# Side-chain swaps in a minibinder against a Lactobacillaceae MarR-type protein

The target was an HTH marR-type domain-containing protein from Lactobacillaceae, possibly a single domain of it: MIDELRQIGTFSRRATASANHEFASQGLNNNRFQYLLRICERPGLFFDALAADMAVDRTTSFRAVQKLIAEGYVEKRPDAVNKKVRRLFPTEKATALYPTIHQFEAGVADRTIGSLTPGEQQLLAELLTKINAQL

The starting design was a 71-residue minibinder: MDEEKYELFKKVFKKLVKEKMGVEDDKEVEEIVESFLEDEEPSLDGIESVLYMVFSLEDVEEYLERVKEEN

Backbone model:
Amino acid sequence: MIDELRQIGTFSRRATASANHEFASQGLNNNRFQYLLRICERPGLFFDALAADMAVDRTTSFRAVQKLIAEGYVEKRPDAVNKKVRRLFPTEKATALYPTIHQFEAGVADRTIGSLTPGEQQLLAELLTKINAQL
Amino acid sequence: MDEEKYELFKKVFKKLVKEKMGVEDDKEVEEIVESFLEDEEPSLDGIESVLYMVFSLEDVEEYLERVKEEN
């Protein structure tokens, strides 16, 4: 059981390492590309929901988002109903880059998870859902 | 700037960091709040914007009401 836990961690770090390296010159290292992908896919997302979805503490997530804002990828907009609350939107810079980042991530998934049979992929999805539900 | 309102929001911020982020040490709470405000102008609008960004609307409104009742 401990070995599988360690292997999941190693896989996760290896699977993200190439994207962190590839997009570092664009300010998207330190998993910032993952935050950008989610904001592009769910424009208008609240920060709290984003941090929860990333499963990363608020301090780390806030700094990632502030960096994305500073780099011109993300902007804050007031909510239409309650103008005190801010929603996160991608800029044109972000939406222009999104297909490249998404395709890069898809390529990693294809080379790794895609090496499994369809039955193995289905089982992996079910097992990951079960064990994540325990945290 | 309304210094009383700014301090009200700062007190709310500290309580939320303490209770929603599970930070027990008051010195650490202060450091975290200052870290969140690091890039923001020291204004009522600035602190309010960060507070509502970092925490949910429900949590901010609840704690804002609690702090107002204490005063």

The target site comprised helical residues F47, D48, R58, T59, F62, R63, Q66, I69 and A70, strand residues K76 and R86, and loop residues K83 and K84. It thus combined nonpolar surface with many positive charges. The binder initially faced it mainly with helices 2 and 3.

All structures and outcomes were computed by structure prediction, and none was measured in a laboratory. Each variant was built on the running best and compared with it.

## 1. S49M and S56T

The calculation disfavored S49M with S56T. Binder S49, in helix 3, had only grazed target K76 and R86, and loop residue S56 had grazed target D48. The variant could not be placed reliably, and those faint contacts did not explain why.

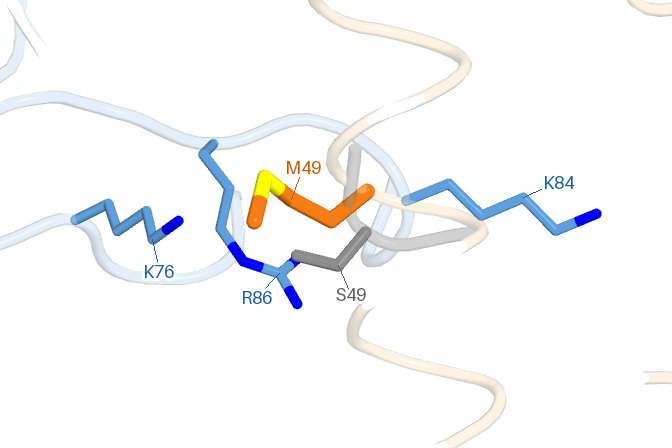
S49M beside target K76, K84 and R86, with the old side chain gray, the new one orange and target residues blue. Dashes in these pictures mark polar contacts in a single prediction; only those that persist from model to model count as bonds in the text.

## 2. F36T and L57N

F36T with L57N was disfavored. Binder F36, in helix 2, had rested against target R58, T59 and F62, and loop residue L57 against target V85. No dependable complex emerged. Both swaps exchanged hydrophobic side chains for polar ones, probably removing useful packing surface.

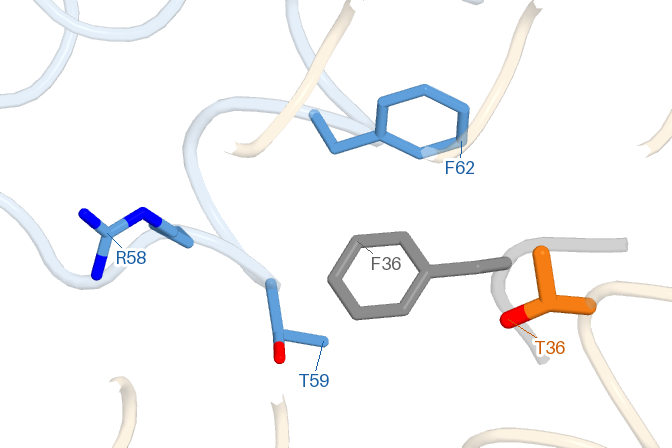
F36T laid onto the earlier pose, with target R58, T59 and F62.

## 3. M21Q, S35N and V50Y

The calculation went against M21Q, S35N and V50Y together. Binder M21, in helix 1, had contacted target R58; S35, in helix 2, had hydrogen-bonded to target R63; and V50, in helix 3, had touched target F62. A bulky tyrosine may have crowded F62, but the variant's placement was too uncertain to tell.

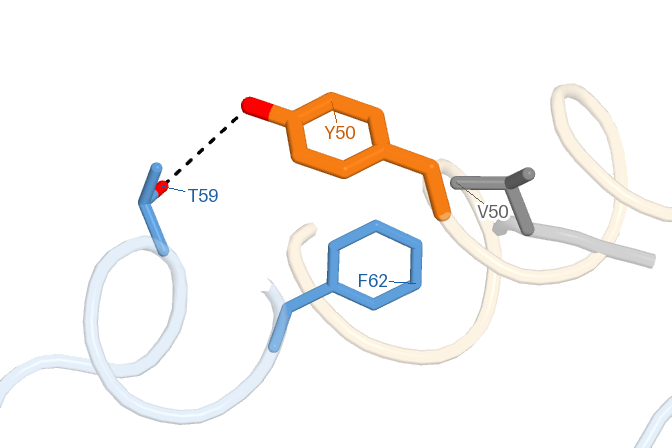
V50Y with target T59 and F62.

## 4. D39Y and E48A

D39Y with E48A was favored and became the running best. In the loop after helix 2, binder D39 had only brushed target Q66, whereas tyrosine lay against Q66 and A70. Alanine at binder position 48, in helix 3, gave up packing and a salt bridge with target K84.

The binder also shifted. Its S35 and F36 gained backbone hydrogen bonds with target Q66, and F36 reached target R63. Binder M21 and F36 left target R58, and binder Y52 left target V85. The new contacts along the target helix plausibly outweighed the losses, although neither swap was tested alone.

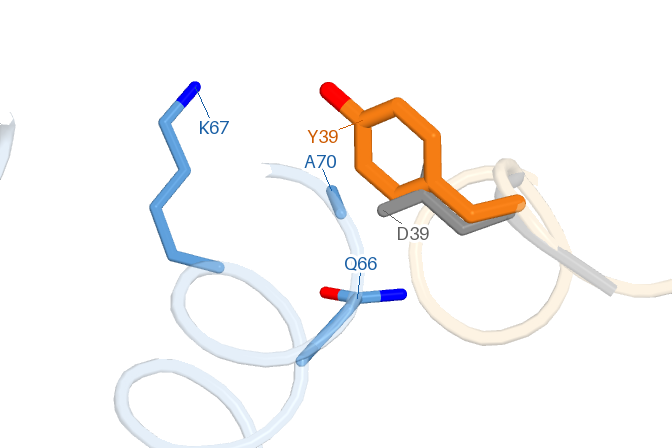
D39Y with target Q66, K67 and A70, the old binder laid onto the new pose.

## 5. Y39E, V54I and S56Q

The calculation favored Y39E, V54I and S56Q, and all three were carried forward. Binder E39 lay against target I69 and A70, so reaching this surface needed no ring. Binder I54, in helix 3, kept contact with target F62 but lacked valine's backbone hydrogen bond to target R58. The longer binder Q56 leaned on R58, which serine had hardly reached.

Elsewhere, binder S49 switched its hydrogen bond from target K76 to R86, and binder Y52 gained one to target D48, while binder S35 and F55 each lost a backbone bond. The gain could not be assigned to one swap.

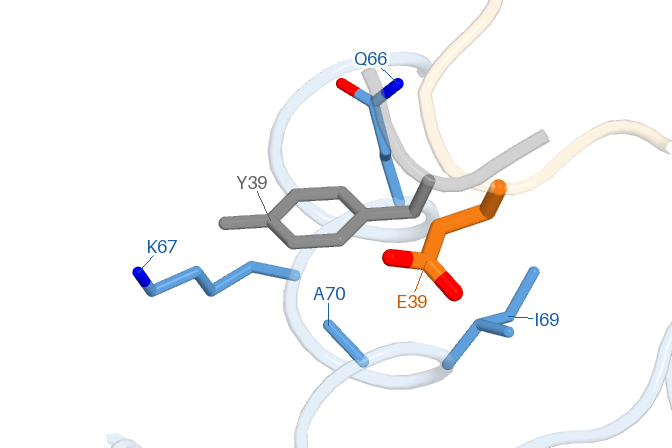
Y39E with target Q66, K67, I69 and A70.

## 6. F36Y, E40D and M53G

F36Y, E40D and M53G were strongly disfavored as a set, with no reliable placement. Binder F36 had covered target T59, F62 and R63, and loop residue E40 had formed a salt bridge with target K76. Binder M53, in helix 3, had nestled among target F47, F62, K76 and R86. Glycine removes that side chain and tends to destabilize helices, making it a plausible contributor.

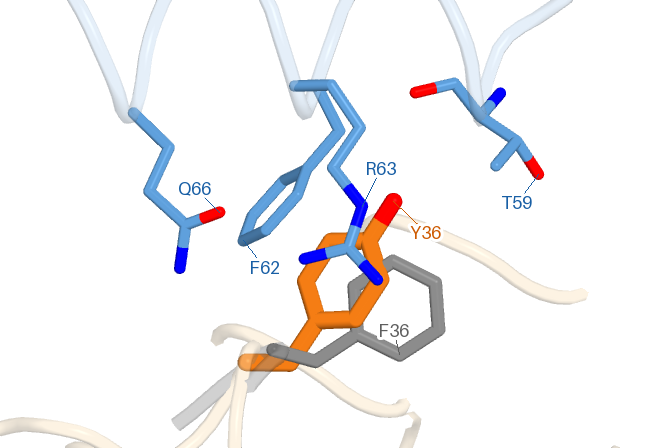
F36Y laid onto the earlier pose, with target T59, F62, R63 and Q66.

## 7. E40D and M53I

The calculation disfavored E40D with M53I. The shorter binder D40 lost the salt bridge to target K76, which paired with binder E39 instead. Binder I53 retained target F47, F62 and R86 but not K76, and binder Y52 lost its hydrogen bond to target D48. Reduced reach at either swapped position may have been responsible.

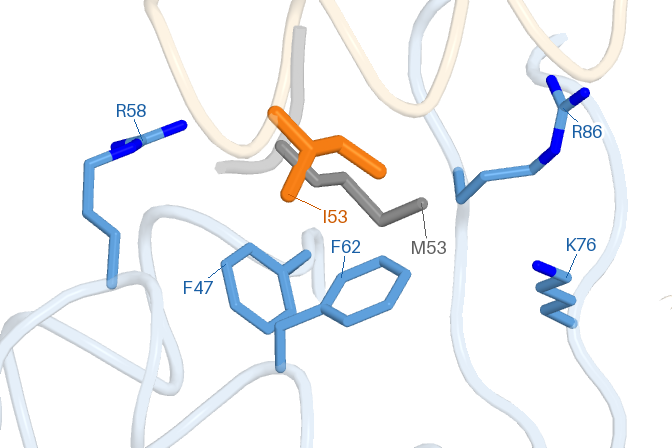
M53I with target F47, R58, F62, K76 and R86.

## 8. F36Q, E38Q and M53F

Combining F36Q, E38Q and M53F was heavily disfavored. Binder E38, in helix 2, had only skimmed target Q66, whereas binder F36 and M53 had both pressed on target F62. A polar amide at 36 or a rigid ring at 53 could have disrupted that cluster, but no trustworthy complex was available to distinguish them.

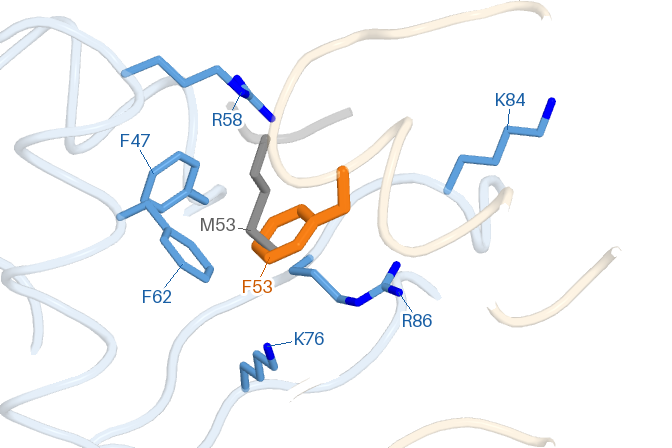
M53F with target F47, F62, K76 and R86.

## 9. E39L and M53W

The calculation was essentially neutral on E39L with M53W, and neither was retained. Binder L39 contacted target Q66 as well as I69 and A70. Binder W53 stayed on target F47 and F62, trading K76 and R86 for the nonpolar V65 and L88. Position 53 apparently had room for a large ring, though the two swaps may have offset each other.

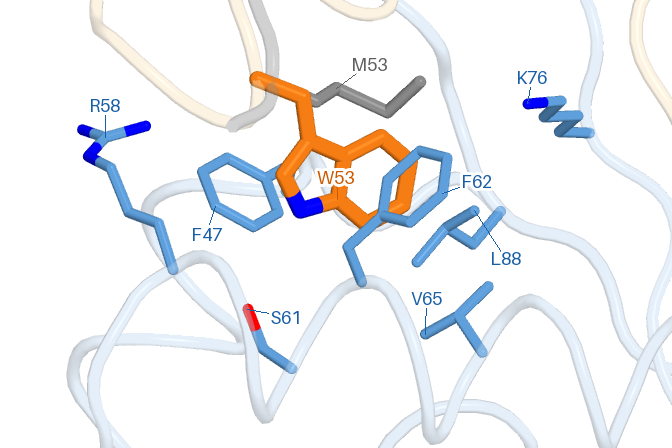
M53W with target F47, F62, V65 and L88.

## 10. F36D, M53W and Q56D

F36D, M53W and Q56D were disfavored by a wide margin, leaving no credible binding arrangement. Because W53 had been tolerated in variant 9, the aspartates were the likelier causes. One put a charge where binder F36 had met target F62, and the other shortened the side chain that had leaned on target R58.

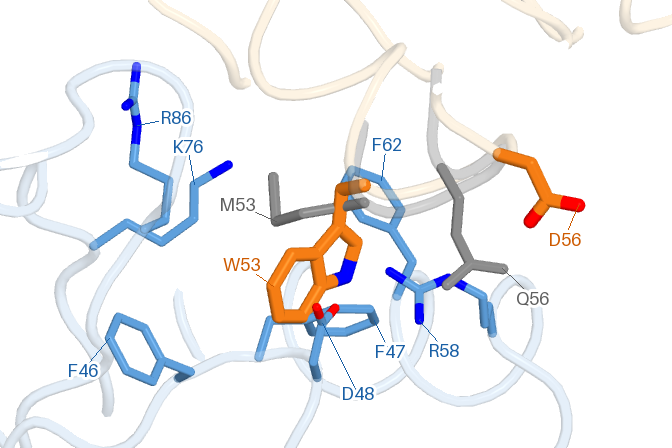
M53W and Q56D laid onto the earlier pose, with target F47, D48, R58 and F62.

## 11. M21A, Y52A and E58Q

The calculation strongly disfavored M21A, Y52A and E58Q. Binder position 21 had no stable target contact before or after. Truncating binder Y52, in helix 3, removed its hydrogen bond to target D48 and its packing against K84 and V85. Neutralizing binder loop residue E58 cost a salt bridge and a backbone hydrogen bond with target K84. Losing hold of this target loop probably contributed.

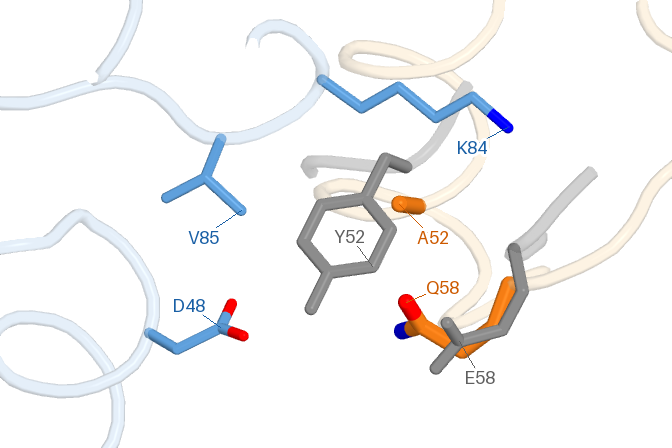
Y52A and E58Q with target D48, K84 and V85.

## 12. P42K and S49M

P42K with S49M was sharply disfavored. Binder M49 lay against target K76 and R86 but lacked serine's hydrogen bond to R86 and its contact with K84. Binder Y52 also lost its bond to target D48, suggesting that the added bulk disturbed helix 3's fit. Binder position 42 made no lasting contact either way, although removing proline could have loosened its loop.

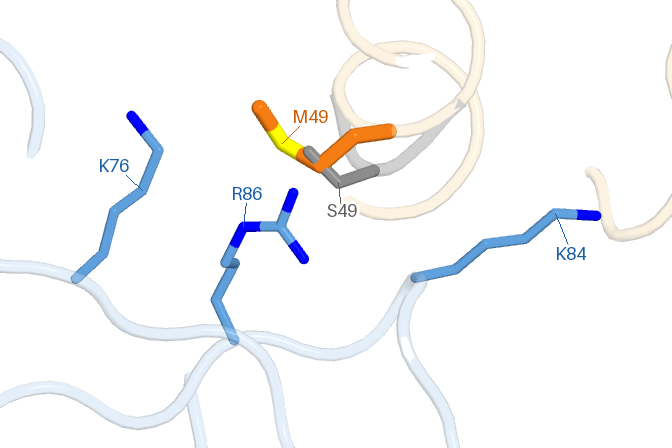
S49M with target K76, K84 and R86.

## 13. F36Y and E58D

F36Y with E58D was disfavored by the calculation. Binder Y36 kept target F62, R63 and Q66 but lost T59, and the shorter binder D58 scarcely reached target K84, forfeiting the salt bridge. Both conservative swaps cost contacts, and either could have mattered.

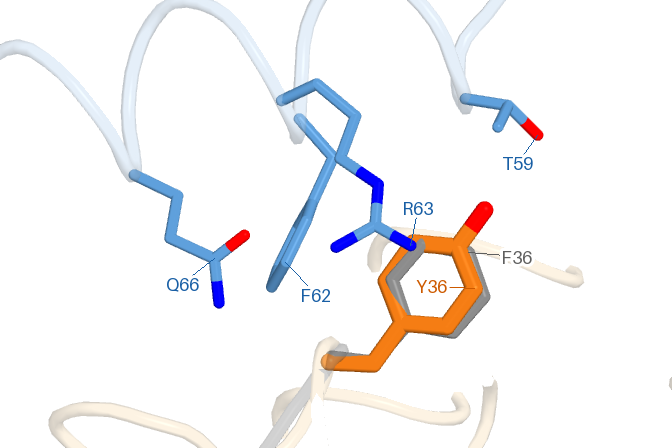
F36Y with target T59, F62, R63 and Q66.

## 14. E40K and S49T

The calculation weighed heavily against E40K with S49T. Charge reversal at binder position 40 removed the salt bridge to target K76 and may have introduced repulsion. Binder T49 still hydrogen-bonded to target R86 but left K84, while binder Y52 lost its bonds to target D48 and R58. Threonine's extra methyl group may therefore also have fitted poorly.

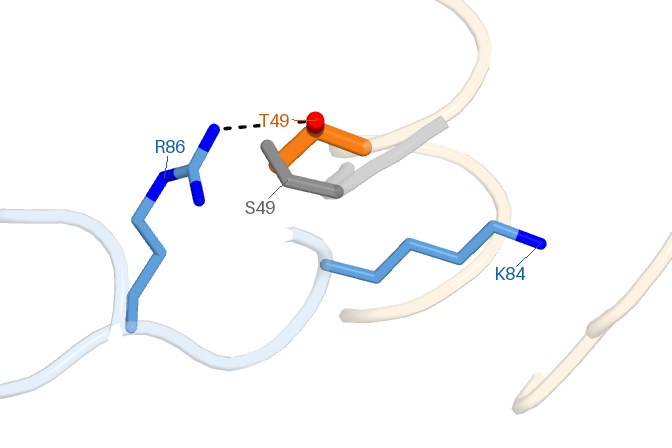
S49T with target K84 and R86.

## 15. F36L, E39D and Q56S

F36L, E39D and Q56S were strongly disfavored. Binder L36 kept target T59 and F62 but lost R63 and Q66. Binder D39 fell short of target I69 and A70, and binder S56 of target R58. All three side chains shrank, and a new salt bridge from binder E61 to target K84 evidently did not compensate.

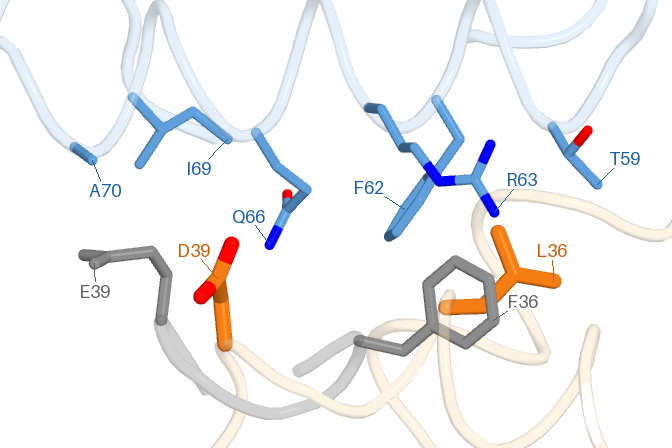
F36L and E39D with target T59, F62, R63, Q66, I69 and A70.

## 16. A48E and M53E

The calculation favored A48E with M53E, and both entered the running best. Restoring binder E48 recovered its salt bridge with target K84. Binder E53 kept the packing against target F47 and F62 and the backbone hydrogen bond to R58, and added a salt bridge with K76. Glutamate's methylene groups apparently did part of methionine's job while its carboxylate suited the basic surroundings.

Binder S49 lost its hydrogen bond to target R86, and binder S49 and Y52 both left target K84. The new charge pairs probably outweighed this, though their contributions were not separated.

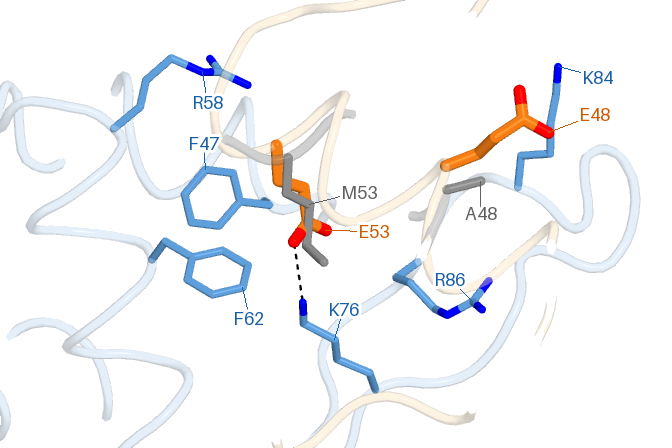
M53E and A48E with target F47, F62, K76 and K84.

## What the target favored

Variant 16 was the overall best and was strongly favored over the start, with a confidently predicted interface. Its net swaps were D39E, M53E, V54I and S56Q.

Final sequence: MDEEKYELFKKVFKKLVKEKMGVEDDKEVEEIVESFLEEEEPSLDGIESVLYEIFQLEDVEEYLERVKEEN

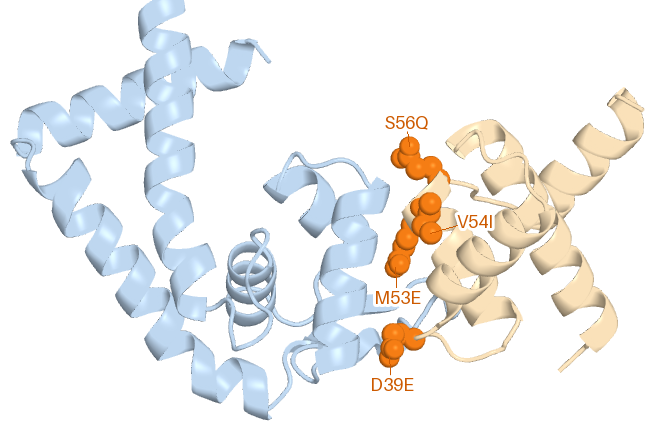
The final complex, with the target pale blue, the binder pale orange and side chains that differ from the start as orange spheres.

Every variant combined swaps, so preferences at single positions remained inferences. The predictions favored a nonpolar center of binder F36, V50 and I54 around target F62. Every variant replacing F36 was disfavored, even with tyrosine or leucine. Binder position 53 suited a long side chain against target F47 and F62, with glutamate also reaching K76. Binder position 39 accepted tyrosine, glutamate or leucine, each long enough to reach target A70.

Around that center, the predictions favored binder acids E40, E48 and E53 facing target R86, K84 and K76, although E48 had been dispensable in variant 4. They also favored retaining binder E58, a small serine at 49, Y52 bonded to target D48, S35 bonded to target R63, and Q56 against target R58. The swaps to avoid, on these predictions, were replacing F36, enlarging S49, stripping the side chain from 52 or 53, reversing the charge at 40, and shortening the glutamates at 39, 40 or 58 to aspartate.